# Tuning a nanobody against a bacterial monooxygenase

One arginine on this bacterial monooxygenase offered two kinds of contact at once: a charged tip for a salt bridge and a long carbon stem for nonpolar packing. The starting nanobody met it with a glutamate, an isoleucine and a phenylalanine.

Target sequence: MTEGPTLLIFDFPARPPGGPEQVAALRALAKDIAAEPGLLWKIWTESAEEKRAGGVYLFRSRAAAEAYHARHAARLAKAGITEIEATYRDVNETLSRVTRAPLG

Starting nanobody: EVQLVESGGGVVQPGGSLRLSCAASGFTFSDAIMYWYRQAAGIERELIARINEDGSTYYVDSVKGRFTISRDNSENTMYLQMNSLRAEDTGLYYCAALVFSLELGGPVLYWGQGTLVTVSS

Here is the predicted structure of the unmutated complex.
């Protein structure tokens, strides 16, 4: 398995935050995710229509992406959240740099 | 009812040590991400350390190497060992817990009342 950058597309059922306290909780979570080993960046994604949220993550390696995925999915499952979706993609670095992707 | 109760604050000389505790109830402690925040006078609360459910830790640069966060899931208690204390460490120290809520469709953050640490010569 290549050790190159890995894209993780991860989402799950969620609702928009109901007020400032939930916004603050999301900001605390974002600071945690920013410190995740091997994470280069996350684009936070949401769909109010589908009632889903999540993100597109770029990790330095597949192993780092898998470690995060396992931890976060377990956290959500313990809270009773189901219908968690995760997709992995290898990154074509050469073509992505031509289109100015922030690969680090 | 969720409760987070900090203890162990006090007055200490520069270079000294203190150990803070946070006793938790009203939620499944082992499922929570646990935090220590600090608030100096006239400043917003700042994160200083975090410990995940699995025990993995994070520290801001200003405390790294001097503070150690830990948790005891069997006692529903989180700790902060503070060594080599400095005047700038003076402030109100808060325990916080983050858990996910199916009902709210997202994370929830709970706060303690704070314990005062004063570092003075």

That residue, Arg75, sat in a mostly helical site with basic Arg71 and Lys78, acidic Asp32 and a nonpolar patch around Leu29. Nanobody positions are numbered sequentially along the chain. Every structure and binding outcome here came from computation rather than experiment.

## Trial 1: tyrosine 35 to histidine, proline 107 to glutamate

All told, this variant was predicted to bind far more weakly than the start. Tyr35 in CDR1 had rested against the target's Asp32, and Pro107 in CDR3 against its Ala25 and Leu26. No reliable complex emerged, but an acid probably suited those last two residues poorly.

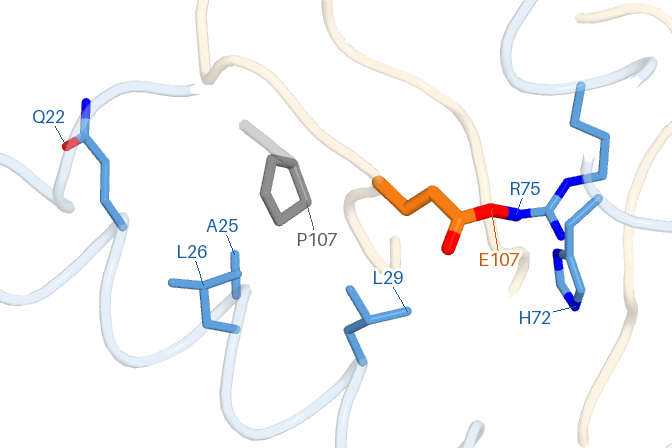
Proline 107 to glutamate near target Ala25 and Leu26, with the old side chain gray, the new one orange and target residues blue. The close-ups each come from a single predicted structure, whose polar contacts are dashed; some don't hold up in repeat predictions, and the text doesn't count them.

## Trial 2: leucine 102 to tryptophan, glycine 105 to threonine

In the model, this CDR3 variant seemed to bind much less strongly than the start. Tryptophan added the target's Ile81 to an existing Gly80 contact, while threonine touched its Ala14. The backbone-to-backbone hydrogen bond with target Arg15 gave way to a different bond, perhaps reflecting a strained loop.

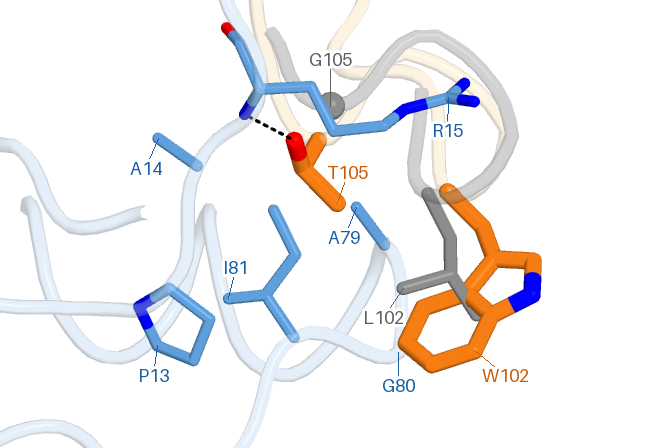
Leucine 102 to tryptophan and glycine 105 to threonine, with target Ala14, Arg15 and Ile81.

## Trial 3: glutamate 53 to histidine, phenylalanine 100 to tyrosine

The computed consequence was a large loss against the start. Glu53 in CDR2 had paired with the target's Arg75, while Phe100 in CDR3 nestled among its Leu29, His72, Arg75 and Leu76. The variant could not be placed reliably, leaving the cause open.

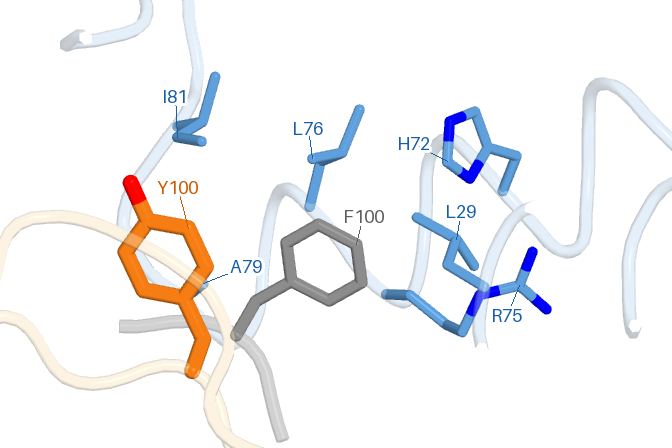
Phenylalanine 100 to tyrosine among target Leu29, His72, Arg75 and Leu76.

## Trial 4: isoleucine 33 to leucine, leucine 102 to tyrosine

Assessed computationally, this binder underperformed the start. Leu33 in CDR1 kept the contact with target Arg75. Tyr102 reached the target's Ile81 and hydrogen-bonded to its Arg15, but the binder's Gly105 lost its own Arg15 bond, possibly a poor trade.

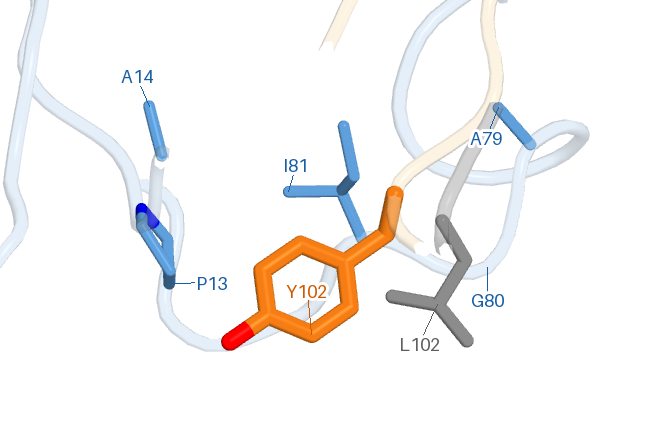
Leucine 102 to tyrosine beside target Gly80 and Ile81.

## Trial 5: glutamate 53 to lysine, aspartate 54 to tyrosine

As far as predicted binding went, this CDR2 pair improved on the start and was carried forward. Salt bridges to the target's Arg75 and Arg71 vanished, and Lys53 sat near its like-charged Lys78. Tyr54 now leaned on target Arg71, and the binder's Tyr35 hydrogen-bonded to target Ala28. Those gains may have compensated, though the contacts did not clearly explain the result.

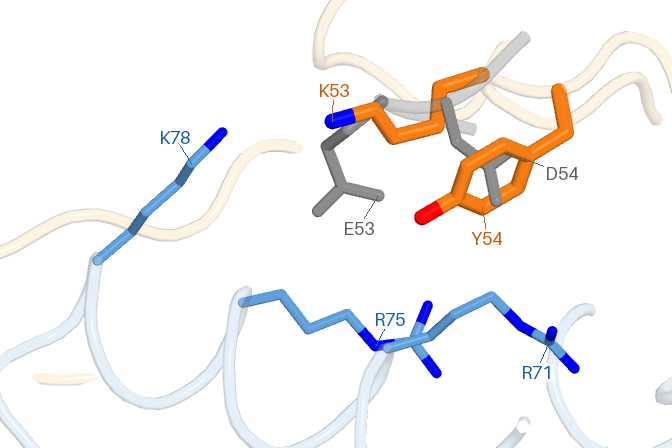
Glutamate 53 to lysine and aspartate 54 to tyrosine, with target Arg71, Arg75 and Lys78.

## Trial 6: tyrosine 54 to leucine, phenylalanine 100 to tyrosine, leucine 109 to isoleucine

The model suggested that these mutations greatly hindered recognition relative to the best design so far. They altered side chains touching the target's Arg71, Leu29 and Ala25, respectively. Without a dependable structure, none could be singled out.

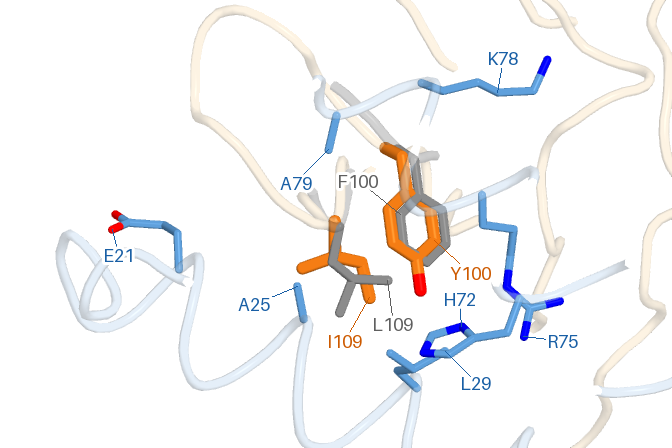
Phenylalanine 100 to tyrosine and leucine 109 to isoleucine near target Ala25, Leu29 and Arg75.

## Trial 7: isoleucine 33 to alanine, arginine 50 to asparagine, phenylalanine 100 to glutamine

All told, predicted binding was far weaker than for the trial 5 design. Ala33 still touched the target's Asp32, but neutral Asn50 in CDR2 could not keep the salt bridge to it. Gln100 lost contact with target Leu29, so both charge pairing and nonpolar packing probably suffered.

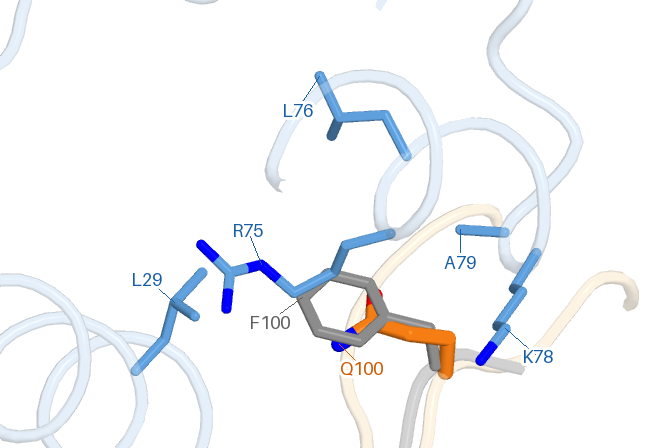
Phenylalanine 100 to glutamine with target Leu29, Arg75 and Lys78.

## Trial 8: leucine 102 to methionine, glycine 105 to tyrosine

This variant appeared, computationally, to bind far less strongly than the best design so far. Leu102 had shared a backbone hydrogen bond with the target's Lys78, and Gly105 had grazed its Arg15, Ala79 and Ile81. The new arrangement was uncertain, but a ring replacing glycine may have crowded the loop.

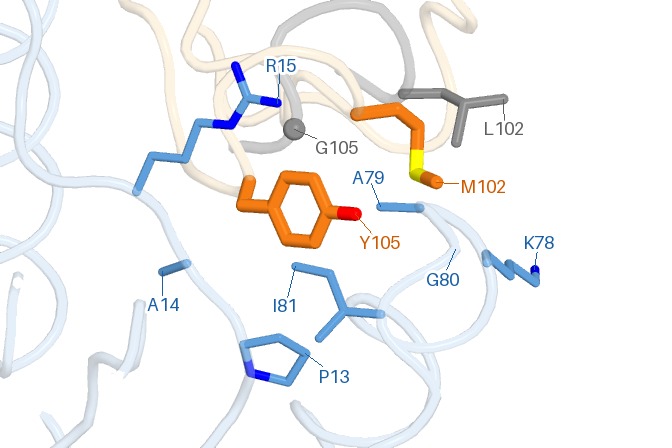
Leucine 102 to methionine and glycine 105 to tyrosine near target Arg15, Lys78 and Ile81.

## Trial 9: asparagine 52 to histidine, phenylalanine 100 to arginine

The predicted effect on complex formation was a steep loss against the trial 5 design. Asn52 in CDR2 had only brushed target Asp32, whereas Phe100 had lain against target Leu29, Arg75 and Ala79. No trustworthy placement resulted, though a positive charge plausibly fitted that greasy, basic spot badly.

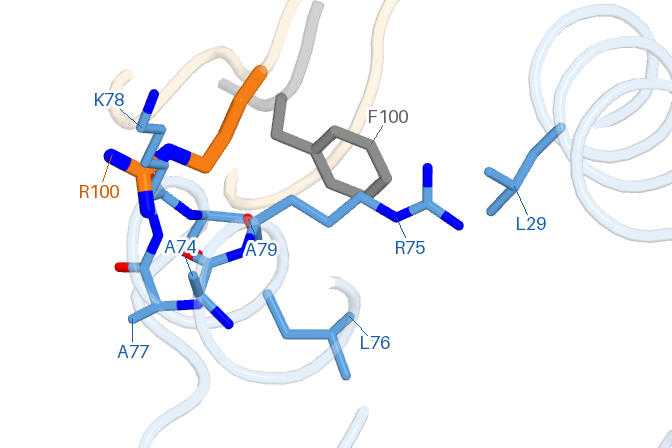
Phenylalanine 100 to arginine, overlaid on the earlier design's pose, near target Leu29 and Arg75.

## Trial 10: arginine 50 to aspartate, phenylalanine 100 to tyrosine, glutamate 103 to serine

When modelled, this binder fell far short of the best design so far. Asp50 lost the bridge to the target's Asp32 and may have repelled it. The nanobody shifted, with Tyr100 meeting target His72, Arg75 and Leu76 but no longer Leu29. Ser103 in CDR3 gave up a faint contact with target Arg15.

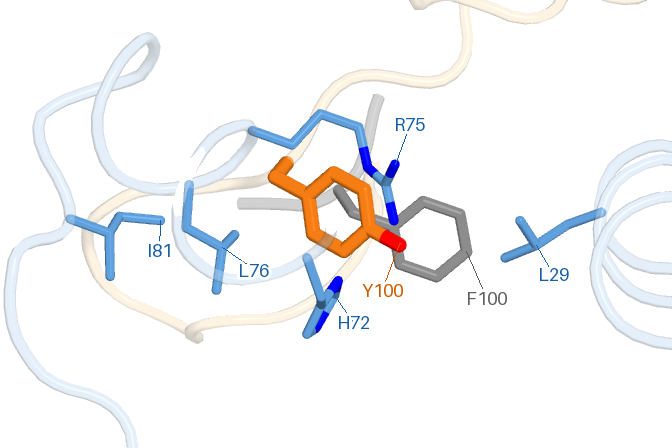
Phenylalanine 100 to tyrosine near target His72, Arg75 and Leu76, with the old binder overlaid on the new pose.

## Trial 11: lysine 53 to glutamate, leucine 102 to valine

For expected binding, this pair was beneficial, and the variant replaced the trial 5 design. Restoring Glu53 exchanged a likely repulsion from target Lys78 for a salt bridge with target Arg75. Val102 kept the backbone bond to Lys78 and added packing against target Ala79. Either mutation, or both, could have helped.

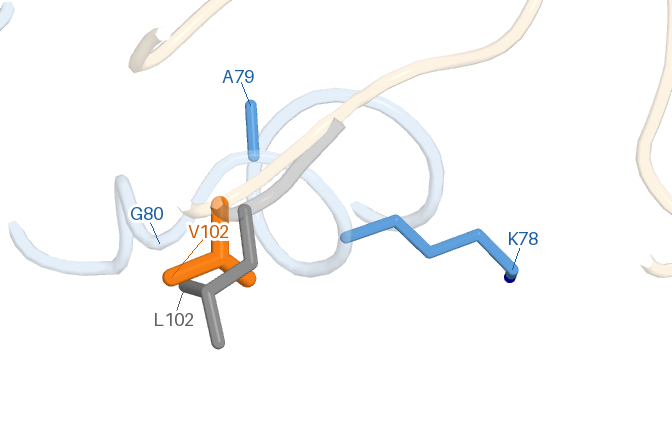
Leucine 102 to valine beside target Lys78, Ala79 and Gly80.

## Trial 12: tyrosine 54 to tryptophan, proline 107 to asparagine

Modelling suggested much poorer recognition than with the trial 11 design. Trp54 reached the target's Arg75 as well as Arg71, but Asn107 surrendered proline's snug fit against its Ala25 and Leu26. The binder's Phe100 also lost much of its packing, which may have outweighed the larger ring's reach.

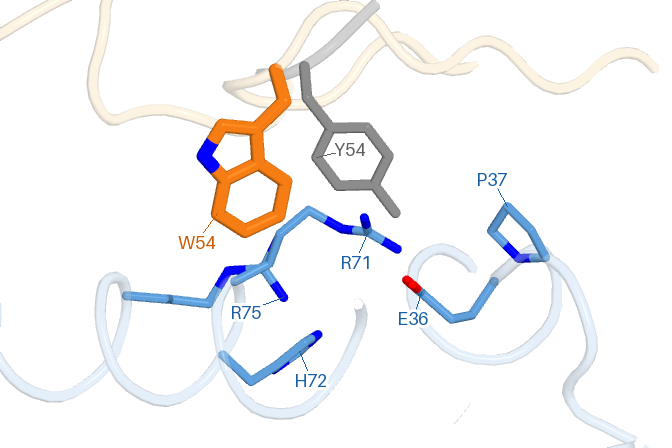
Tyrosine 54 to tryptophan beside target Arg71 and Arg75.

## Trial 13: aspartate 31 to glutamate, arginine 50 to asparagine, leucine 98 to phenylalanine

Overall, this variant was expected to bind more weakly than the best design so far. Glu31 in CDR1 still touched the target's Lys78, and Phe98 in CDR3 its Ala25 and Leu29. Asn50 forfeited the salt bridge and hydrogen bond to target Asp32, making it the likeliest cause.

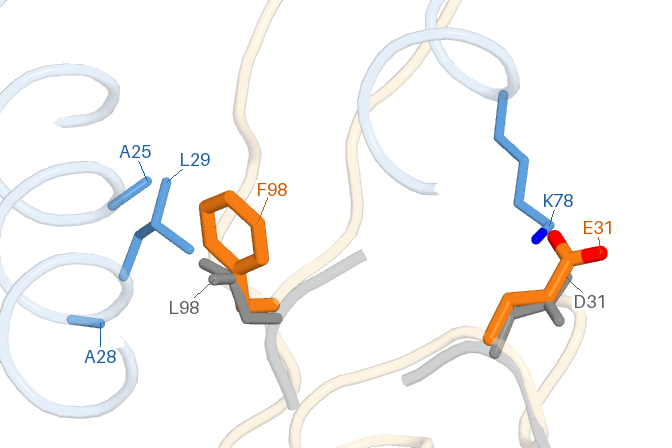
Leucine 98 to phenylalanine and aspartate 31 to glutamate, with target Ala25, Leu29 and Lys78.

## Trial 14: leucine 98 to histidine, glycine 105 to lysine

Modelled binding seemed far weaker than for the trial 11 design. His98 kept leucine's contacts with target Ala25 and Leu29, but a polar ring probably suited them less. Lys105 found no stable partner where glycine had skimmed the surface, and the binder's Pro107 slipped off target Ala25.

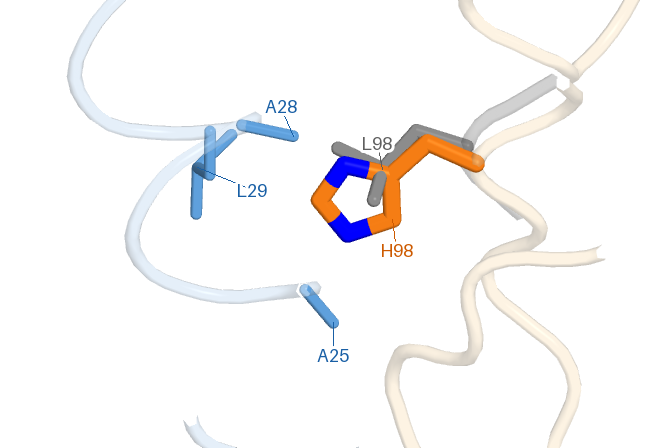
Leucine 98 to histidine against target Ala25, Ala28 and Leu29.

## Trial 15: glutamate 53 to tyrosine, phenylalanine 100 to glutamate

The computed result was a large loss relative to the best design so far. Tyr53 merely rested against target Arg75, while Glu100 took over the salt bridge but lost target Leu29. The relocated charge apparently could not replace phenylalanine's nonpolar packing.

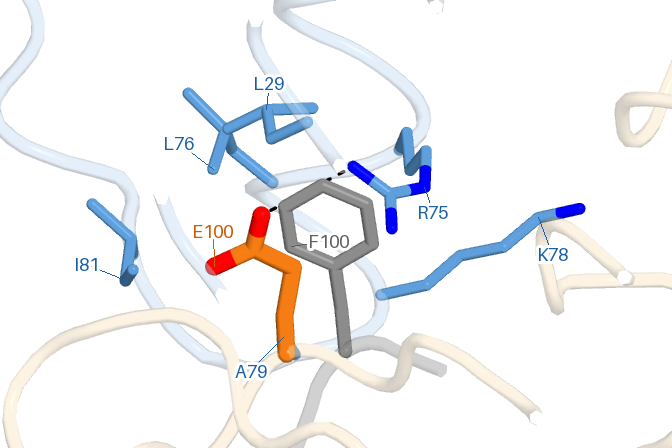
Phenylalanine 100 to glutamate near target Leu29, Arg75 and Ala79.

## Trial 16: tyrosine 54 to glutamate, serine 101 to arginine, leucine 104 to isoleucine

As far as predicted binding went, this set bettered the trial 11 design and was kept. Glu54 turned packing against target Arg71 into a salt bridge. In CDR3, Ile104 retained a backbone hydrogen bond to target Arg15 and added contact with target Gln22. Arg101, like serine, only skimmed the target's Lys78 and Ala79. No mutation was tested alone, so the credit stayed with the set.

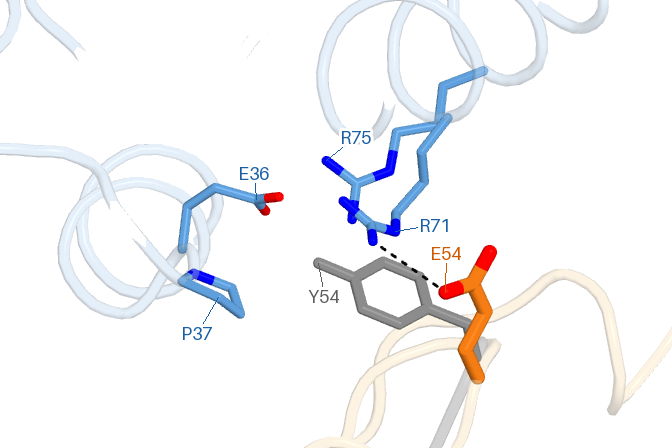
Tyrosine 54 to glutamate beside target Arg71 and Arg75.

## Trial 17: arginine 101 to tryptophan, glycine 105 to valine

The model suggested that this pair sharply hindered recognition compared with the trial 16 design. Trp101 remained peripheral, while Val105 pressed against the target's Ala14 and Ile81. The binder's Ile104 lost its bond to target Arg15, and Phe100 and Val102 lost some packing, as though added bulk had displaced the loop.

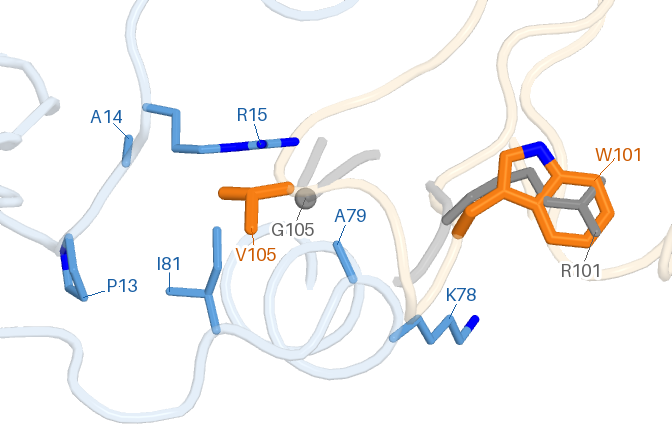
Glycine 105 to valine and arginine 101 to tryptophan near target Ala14, Arg15 and Ile81.

## The final design and what this target wants

The trial 16 design was the overall best, predicted to bind far better than the start, with a confidently modelled interface. Its net mutations were aspartate 54 to glutamate, serine 101 to arginine, leucine 102 to valine and leucine 104 to isoleucine.

Final sequence: EVQLVESGGGVVQPGGSLRLSCAASGFTFSDAIMYWYRQAAGIERELIARINEEGSTYYVDSVKGRFTISRDNSENTMYLQMNSLRAEDTGLYYCAALVFRVEIGGPVLYWGQGTLVTVSS

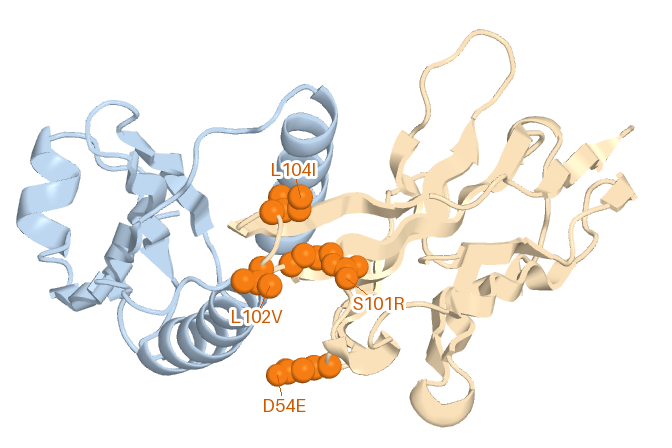
The whole final complex, target pale blue and binder pale orange, with side chains that differ from the start as orange spheres.

The predictions favored a nonpolar CDR3 core, with Phe100 against the target's Leu29, Arg75, Lys78 and Ala79, and the binder's Leu98, Pro107 and Leu109 covering the helix around target Ala25. Around it they favored complementary charges: binder Arg50 for target Asp32, and binder Asp31, Glu53 and Glu54 for target Lys78, Arg75 and Arg71, respectively. The acids at 53 and 54 looked negotiable, since one improvement came without either.

They also favored compact Val102 and aliphatic Ile104, whose backbones bonded to target Lys78 and Arg15, followed by glycine at 105. They argued against replacing the binder's Arg50, Phe100 or Gly105, enlarging position 102, or putting polar residues at 98 and 107. Every such variant fared worse in the model, though always with other mutations present, so these preferences remain inferences.